# A nanobody against an acyl carrier protein

The starting design is a nanobody that sits against a largely helical face of an acyl carrier protein from an Alphaproteobacteria bacterium. All structures and binding effects here are computed predictions, not laboratory results.

Target sequence: MAGRTSAEHVSNDEESCLPPARVTEADIRDWCIAYLQKTVDNPSIAIGPEANFAELGLDSATSAYFIVELEEWLDAELRPELVFEYPTISALAHFIAHAEGGIPDAGSG

Starting nanobody: DVQLVESGGGLVQPGGSLRLSCAASESIAGIRKMAWYRQGPGEQRELVAVIFIDGLPAYADSVKGRFTISRDNAKNMVYLLMSNLRPEDTAVYYCNRRRSGPWGQGTQVTVSS

The predicted pose of the binder on its target:
């Protein structure tokens, strides 16, 4: 006889009838490039997937801000230290896309 | 449910200062980050500043050097000290833990000569 456990409501905003959209490594990479292109107002800096965050002028505070913007777009929790652990856009995007625990549904709503 | 009440907004001249306050209904001492957001007329809500549980702050480029975020866990308060205000800073300001909400009423800041 299977036991019965009362369902508890998790107050995450995950109630959607639509299939969740998956955020891919390429989506994360493209988002980071677009974000940093707008944030770094130096048009002589070409921002591609191998761009190094420190070379783009990110210090610890601006890196933390960037990570917060990224995590809020992903509806996830990201440690600000990831920018130093994965110091290029491609490395960061690869890590996030393949991290255990999954990427939350960005299309919620 | 943590309720957040923003206050301290008002009308100020360019170059002026304001201090915004965010009063939480419950302890914020264990909350990983608190943030201020703003929404200007006809614009999307944008992140302005964040303060982490360890006191590390981070800022949008547009406000860096002019705004200071702080948290007082003993008083369950988050603050945004705004100096050298510009007309572009005109917005409704909100505090929250994350962009997904829920949102309070906010506090209006108007910078006008």

Numbering runs sequentially along each chain, without an antibody scheme. The binder's Leu47, Val50, Phe52, Ala58 and Ala60 cover a mostly nonpolar patch formed by target Ala64, Tyr65, Val68 and Pro80. Beside it, binder Arg32, Lys33 and Arg99 meet target Glu69, Glu71, Glu72 and Glu77, while framework Tyr37 hydrogen-bonds to target Glu72.

## The nonpolar patch and its acidic border

The first step is Phe52→Glu/Leu56→Ile/Arg99→Phe. Phe52 in CDR2 rests on target Ala64, Val68 and Pro80, Leu56 has no lasting partner, and Arg99 in CDR3 forms salt bridges with target Glu69 and Glu72. The variant ranks far lower than the start and cannot be placed reliably on the target. A charge on the nonpolar patch and the removal of the bridges are both plausible causes.

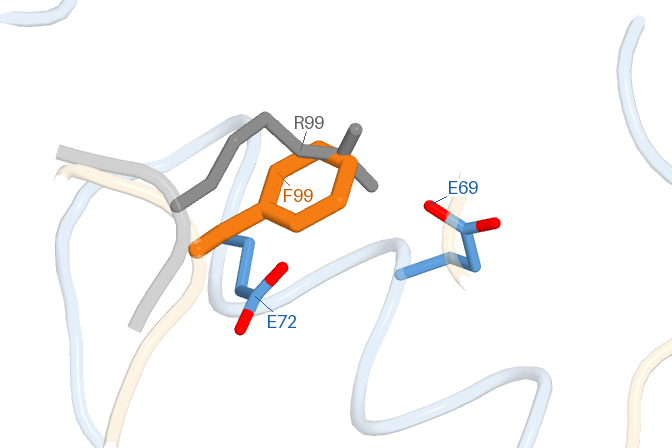
Arg99→Phe is laid onto the earlier pose, with the old side chain gray, the new one orange and target Glu69 and Glu72 blue. Throughout, dashed lines are the polar contacts of just the one model drawn; only those that persist from model to model count as bonds in the text.

Arg32→Asn changes the CDR1 residue that pairs with target Glu71 and Glu77. By the model, this design is less likely to bind. No dependable pose emerges, perhaps because asparagine lacks the charge and length to hold those glutamates.

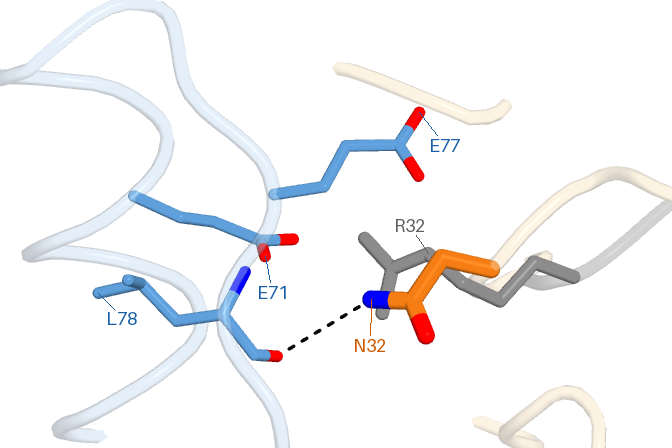
Arg32→Asn is shown with target Glu71, Glu77 and Leu78.

Tyr59→Arg alters a CDR2 residue that only grazes target Tyr65. The ranking is essentially unchanged, and the starting design remains the current lead. Arginine grazes the same ring, suggesting that neither side chain contributes much.

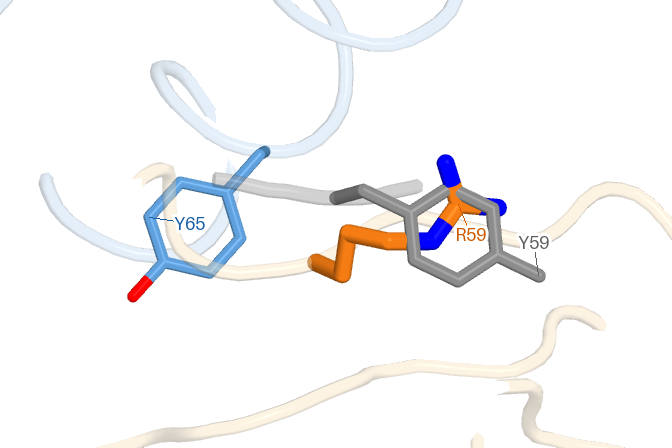
Tyr59→Arg appears beside target Tyr65.

Pro57→Glu replaces a CDR2 residue with no persistent target contact. It is expected to help and is carried forward. Glu57 merely brushes target Ala61, but binder Arg32 gains a hydrogen bond to the backbone of target Leu78, and binder Leu56 settles on target Pro80, while Phe52 leaves target Ala64. The benefit may be indirect, with the removal of proline letting the loop adjust.

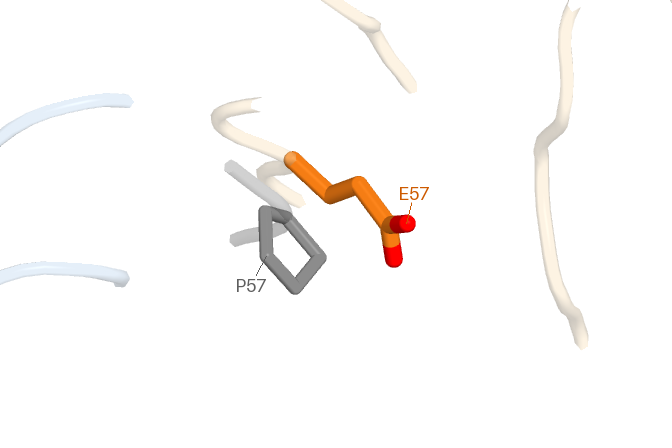
Pro57→Glu is shown with no target residue near enough to draw.

## CDR1 and CDR2 around target Leu78 and Pro80

Next is Arg32→Trp. In the current lead, the arginine bridges to target Glu71, lies against Glu77 and bonds to the Leu78 backbone. The variant ranks much lower. Tryptophan hydrogen-bonds to Glu71 and still lies against Glu77, but the pose shifts and binder Leu47 loses target Glu69. Bulk and a neutral hydrogen bond appear to be poor substitutes for an ion pair.

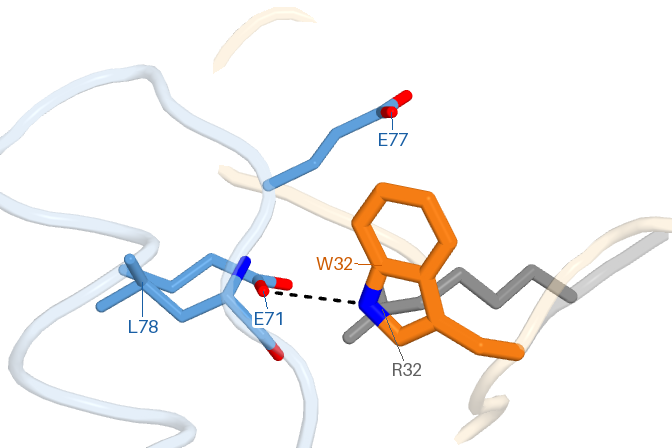
Arg32→Trp is drawn with target Glu71, Glu77 and Leu78.

Leu56→Phe enlarges the side chain resting on target Pro80. This is expected to hurt. The ring lies on target Ser60, Ala61 and Ala64 instead, and binder Arg32 loses its bond to target Leu78. The new packing apparently does not repay what is given up.

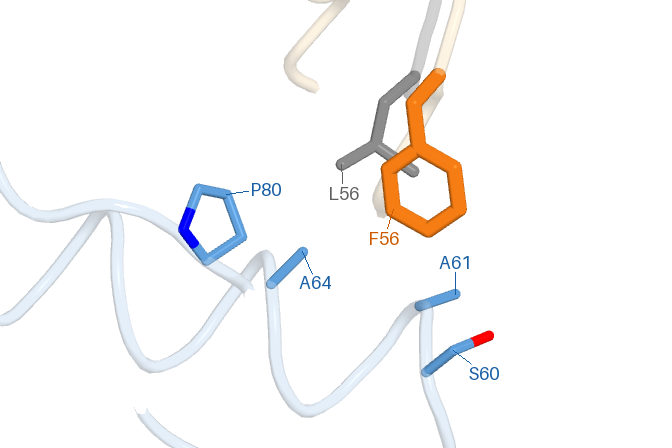
Leu56→Phe is shown with target Ser60, Ala61, Ala64 and Pro80.

Phe52→His swaps the ring that covers target Val68 and Pro80. The model finds binding far less likely. Histidine keeps only Pro80, and binder Arg32 no longer lies against target Glu77. A smaller, more polar ring probably covers this nonpolar surface poorly.

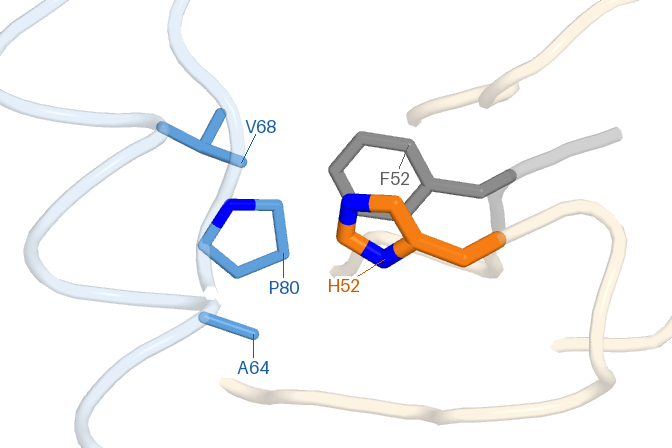
Phe52→His appears with target Ala64, Val68 and Pro80.

## CDR3 and the CDR2 flank

Arg98→Trp replaces a CDR3 residue in glancing contact with target Glu72. It ranks about level with the current lead and is not kept. Tryptophan spreads over target Glu71, Glu72 and Asp75 and hydrogen-bonds to Asp75, while binder Arg32 loses its bond to target Leu78. That loss, or the reduced positive charge, may offset the added contact.

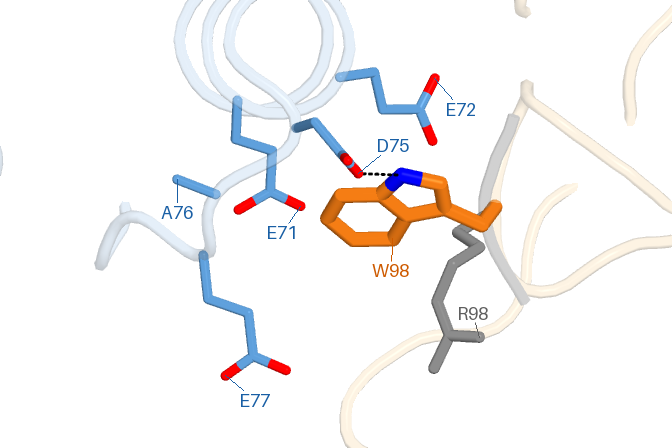
Arg98→Trp is drawn with target Glu71, Glu72, Asp75, Ala76 and Glu77.

Phe52→Asn/Tyr59→Ile/Arg97→Lys changes the ring on target Val68 and Pro80, plus residues that skim target Tyr65 and Glu72, respectively. The combination is expected to hurt badly. It yields no trustworthy pose. Losing Phe52 is the likeliest cause, given the histidine result, though this step does not isolate it.

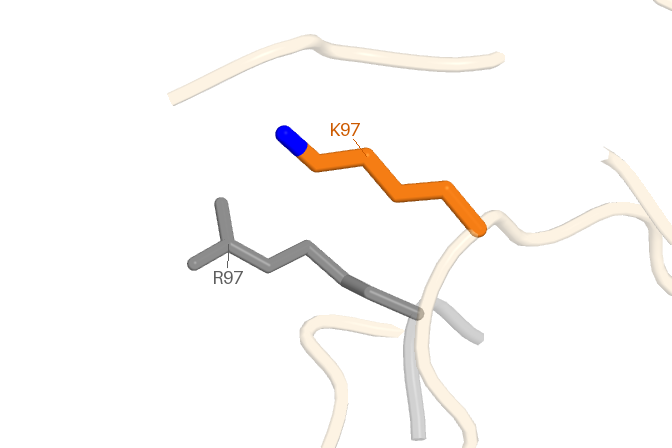
Arg97→Lys is shown with no target residue within drawing distance.

In Leu56→Trp/Tyr59→Val/Ser100→Ala, the outgoing leucine sits on target Pro80, while the tyrosine and serine lightly touch target Tyr65 and Asp75. The design ranks lower. Trp56 lies on target Ala64, which binder Ala58 loses. Val59 still skims Tyr65, Ala100 has no steady partner, and binder Arg98 gains a salt bridge to Asp75. As with phenylalanine, a large ring at 56 leaves Pro80, which may contribute.

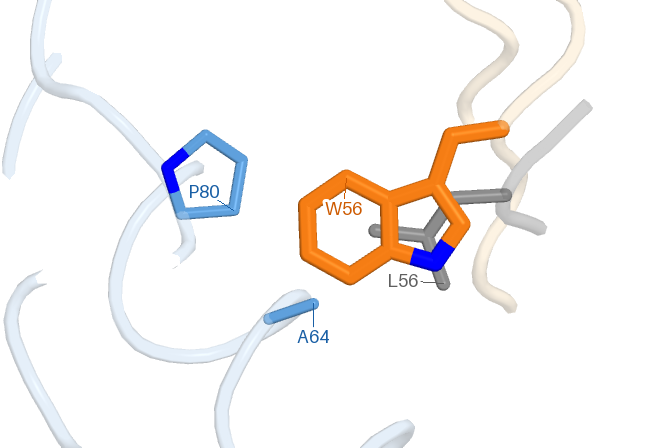
Leu56→Trp appears with target Ala64 and Pro80.

Ser100→Asn acts alone on the serine at the fringe of target Asp75. By the model, the result is more likely to bind, and Asn100 joins Glu57 in the current lead. Asparagine hydrogen-bonds to Asp75, and binder Arg99 adds a backbone hydrogen bond with target Glu72. The longer polar side chain seems to reach a partner that serine only approaches.

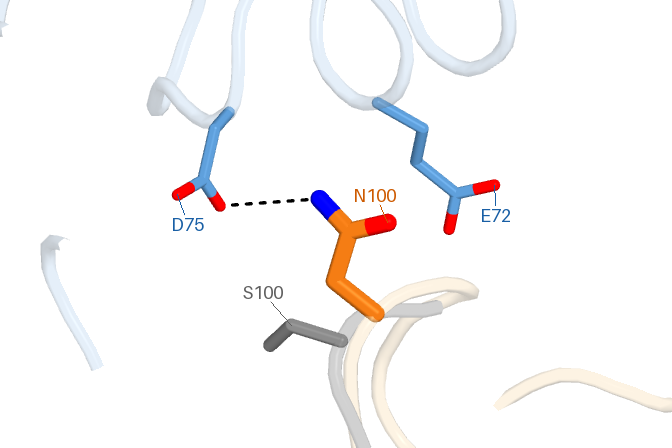
Ser100→Asn is shown with target Glu72 and Asp75.

Phe52→Gln/Tyr59→Asn/Arg98→Ser replaces the ring over target Val68 and Pro80, along with marginal contacts to target Tyr65 and Glu72. It ranks far below the current lead. All the new side chains only graze those partners, and binder Asp61 comes near the like charge of target Asp41. Binder Ala58 gains target Ala61 and Asn100 bonds to the target Glu72 backbone, but weaker coverage of the nonpolar patch probably outweighs both.

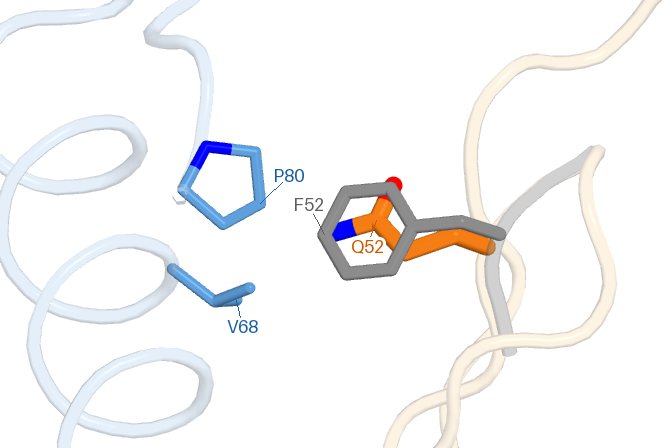
Phe52→Gln is drawn with target Val68 and Pro80.

## The target's glutamates and the surrounding loops

Arg32→Lys keeps the positive charge that pairs with target Glu71 and Glu77. The replacement is expected to hurt greatly. Lysine makes neither salt bridge and scarcely reaches Glu77. Binder Asn100 loses its bond to target Asp75, although Phe52 regains target Ala64. The site seems to need arginine's reach and broad guanidinium group as well as its charge.

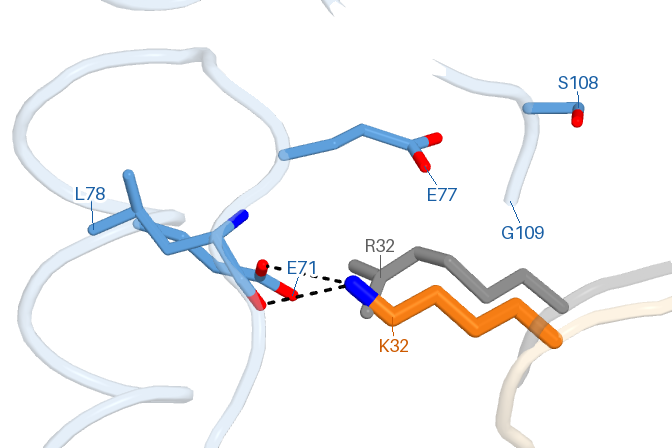
Arg32→Lys is shown with target residues including Glu71, Glu77 and Leu78.

The next step is Leu56→Gly/Tyr59→Thr/Arg99→Ser. Leu56 now lies on target Ala64 and Pro80, Tyr59 brushes target Tyr65, and Arg99 bridges target Glu69 and Glu72. Binding becomes much less likely in the model. The nanobody takes a different pose, with Gly56 lacking steady contact, Thr59 skimming target Ala61, and Ser99 hydrogen-bonding to target Tyr65 and Glu69. Losing the bridges and the leucine together may remove what held the earlier orientation.

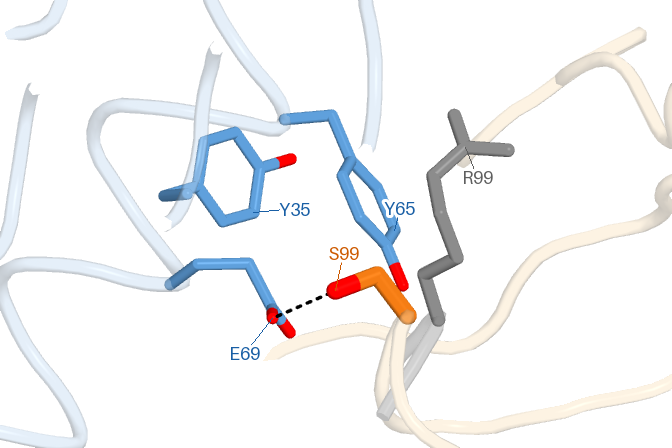
Arg99→Ser is shown with target Tyr35, Tyr65 and Glu69, the old binder laid onto the new pose.

Lys33→Arg changes a CDR1 residue that lies across target Val68 and pairs with Glu71 and Glu72. The variant ranks far lower. Arginine retains all of these contacts, and the only visible loss is the packing of binder Arg32 against target Glu77. The contacts do not explain so large a drop.

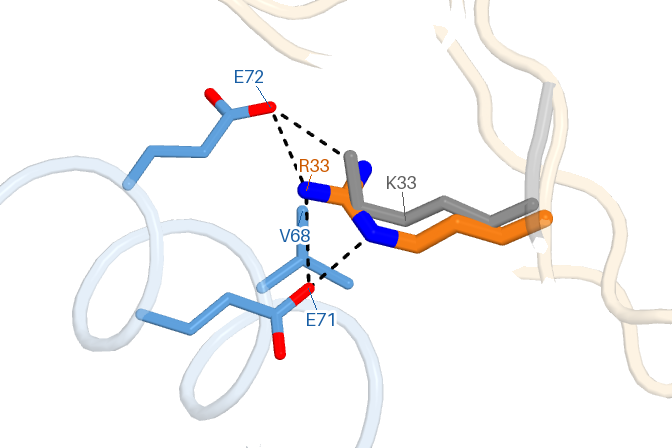
Lys33→Arg appears with target Val68, Glu71 and Glu72.

Arg32→Trp/Leu56→Ile/Arg99→Gln exchanges the arginines that pair with target Glu71 and Glu77 and with Glu69 and Glu72, plus the leucine on target Ala64 and Pro80. This is expected to hurt severely. The model settles on no reliable placement, plausibly because so much charge pairing is gone.

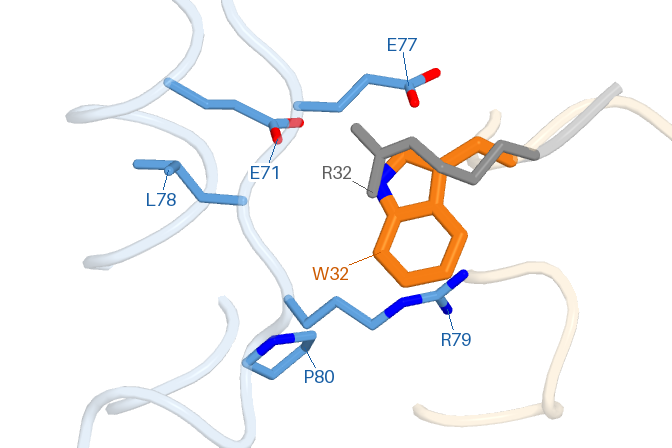
Arg32→Trp is drawn with target Glu71, Glu77, Leu78, Arg79 and Pro80.

Gly30→Leu/Tyr59→Trp/Arg98→Ser involves a CDR1 glycine with no stable contact and residues that just reach target Tyr65 and Glu72. The design ranks higher and becomes the current lead. Trp59 rests on target Ala61, Leu30 has no steady partner, Ser98 still skims Glu72, and binder Asn100 gains a bond to the target Glu72 backbone. The tryptophan's packing may contribute, but no replacement can be credited alone.

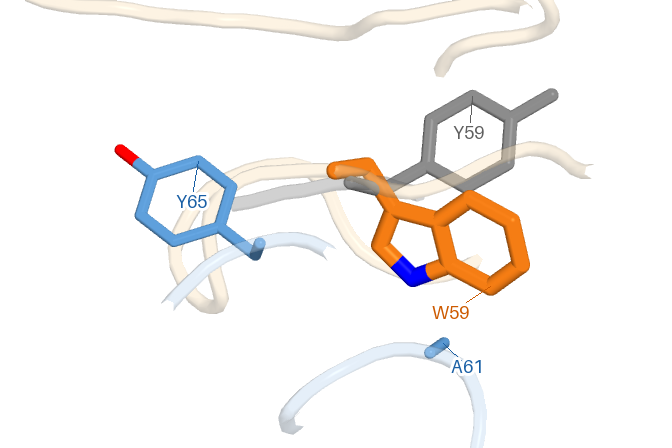
Tyr59→Trp is shown with target Ala61 and Tyr65.

## The whole interface

The best design carries Gly30→Leu/Pro57→Glu/Tyr59→Trp/Arg98→Ser/Ser100→Asn. It ranks far higher than the start, and its interface is predicted with confidence, although binder Asp54 lies near the like charge of target Glu81.

Final nanobody: DVQLVESGGGLVQPGGSLRLSCAASESIALIRKMAWYRQGPGEQRELVAVIFIDGLEAWADSVKGRFTISRDNAKNMVYLLMSNLRPEDTAVYYCNRSRNGPWGQGTQVTVSS

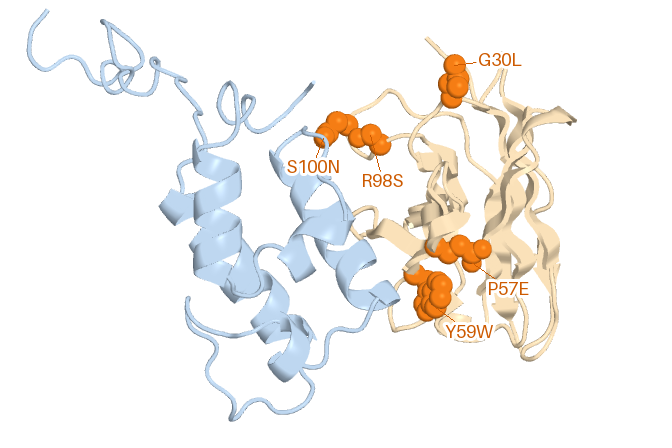
The final complex shows the target in pale blue and the binder in pale orange, with side chains that differ from the start as orange spheres.

The predictions favor a binder that covers the target's nonpolar patch and meets the neighboring glutamates with positive charge. That means Phe52 on target Val68 and Pro80, Arg32 at Glu71 and Glu77, and Lys33 at Glu71 and Glu72. Arg99 probably belongs with them, though it is changed only in combinations. Binder Tyr37, Leu47, Val50, Ala58 and Ala60 supply further contacts but are never varied.

At the edges, the model prefers leucine at 56, glutamate at 57 and an asparagine at 100 that reaches target Asp75, with tryptophan at 59 favored as part of a combination. It argues against polar residues at 52, large rings at 56, neutral replacements for the bridging arginines, and treating lysine and arginine as interchangeable at 32 or 33.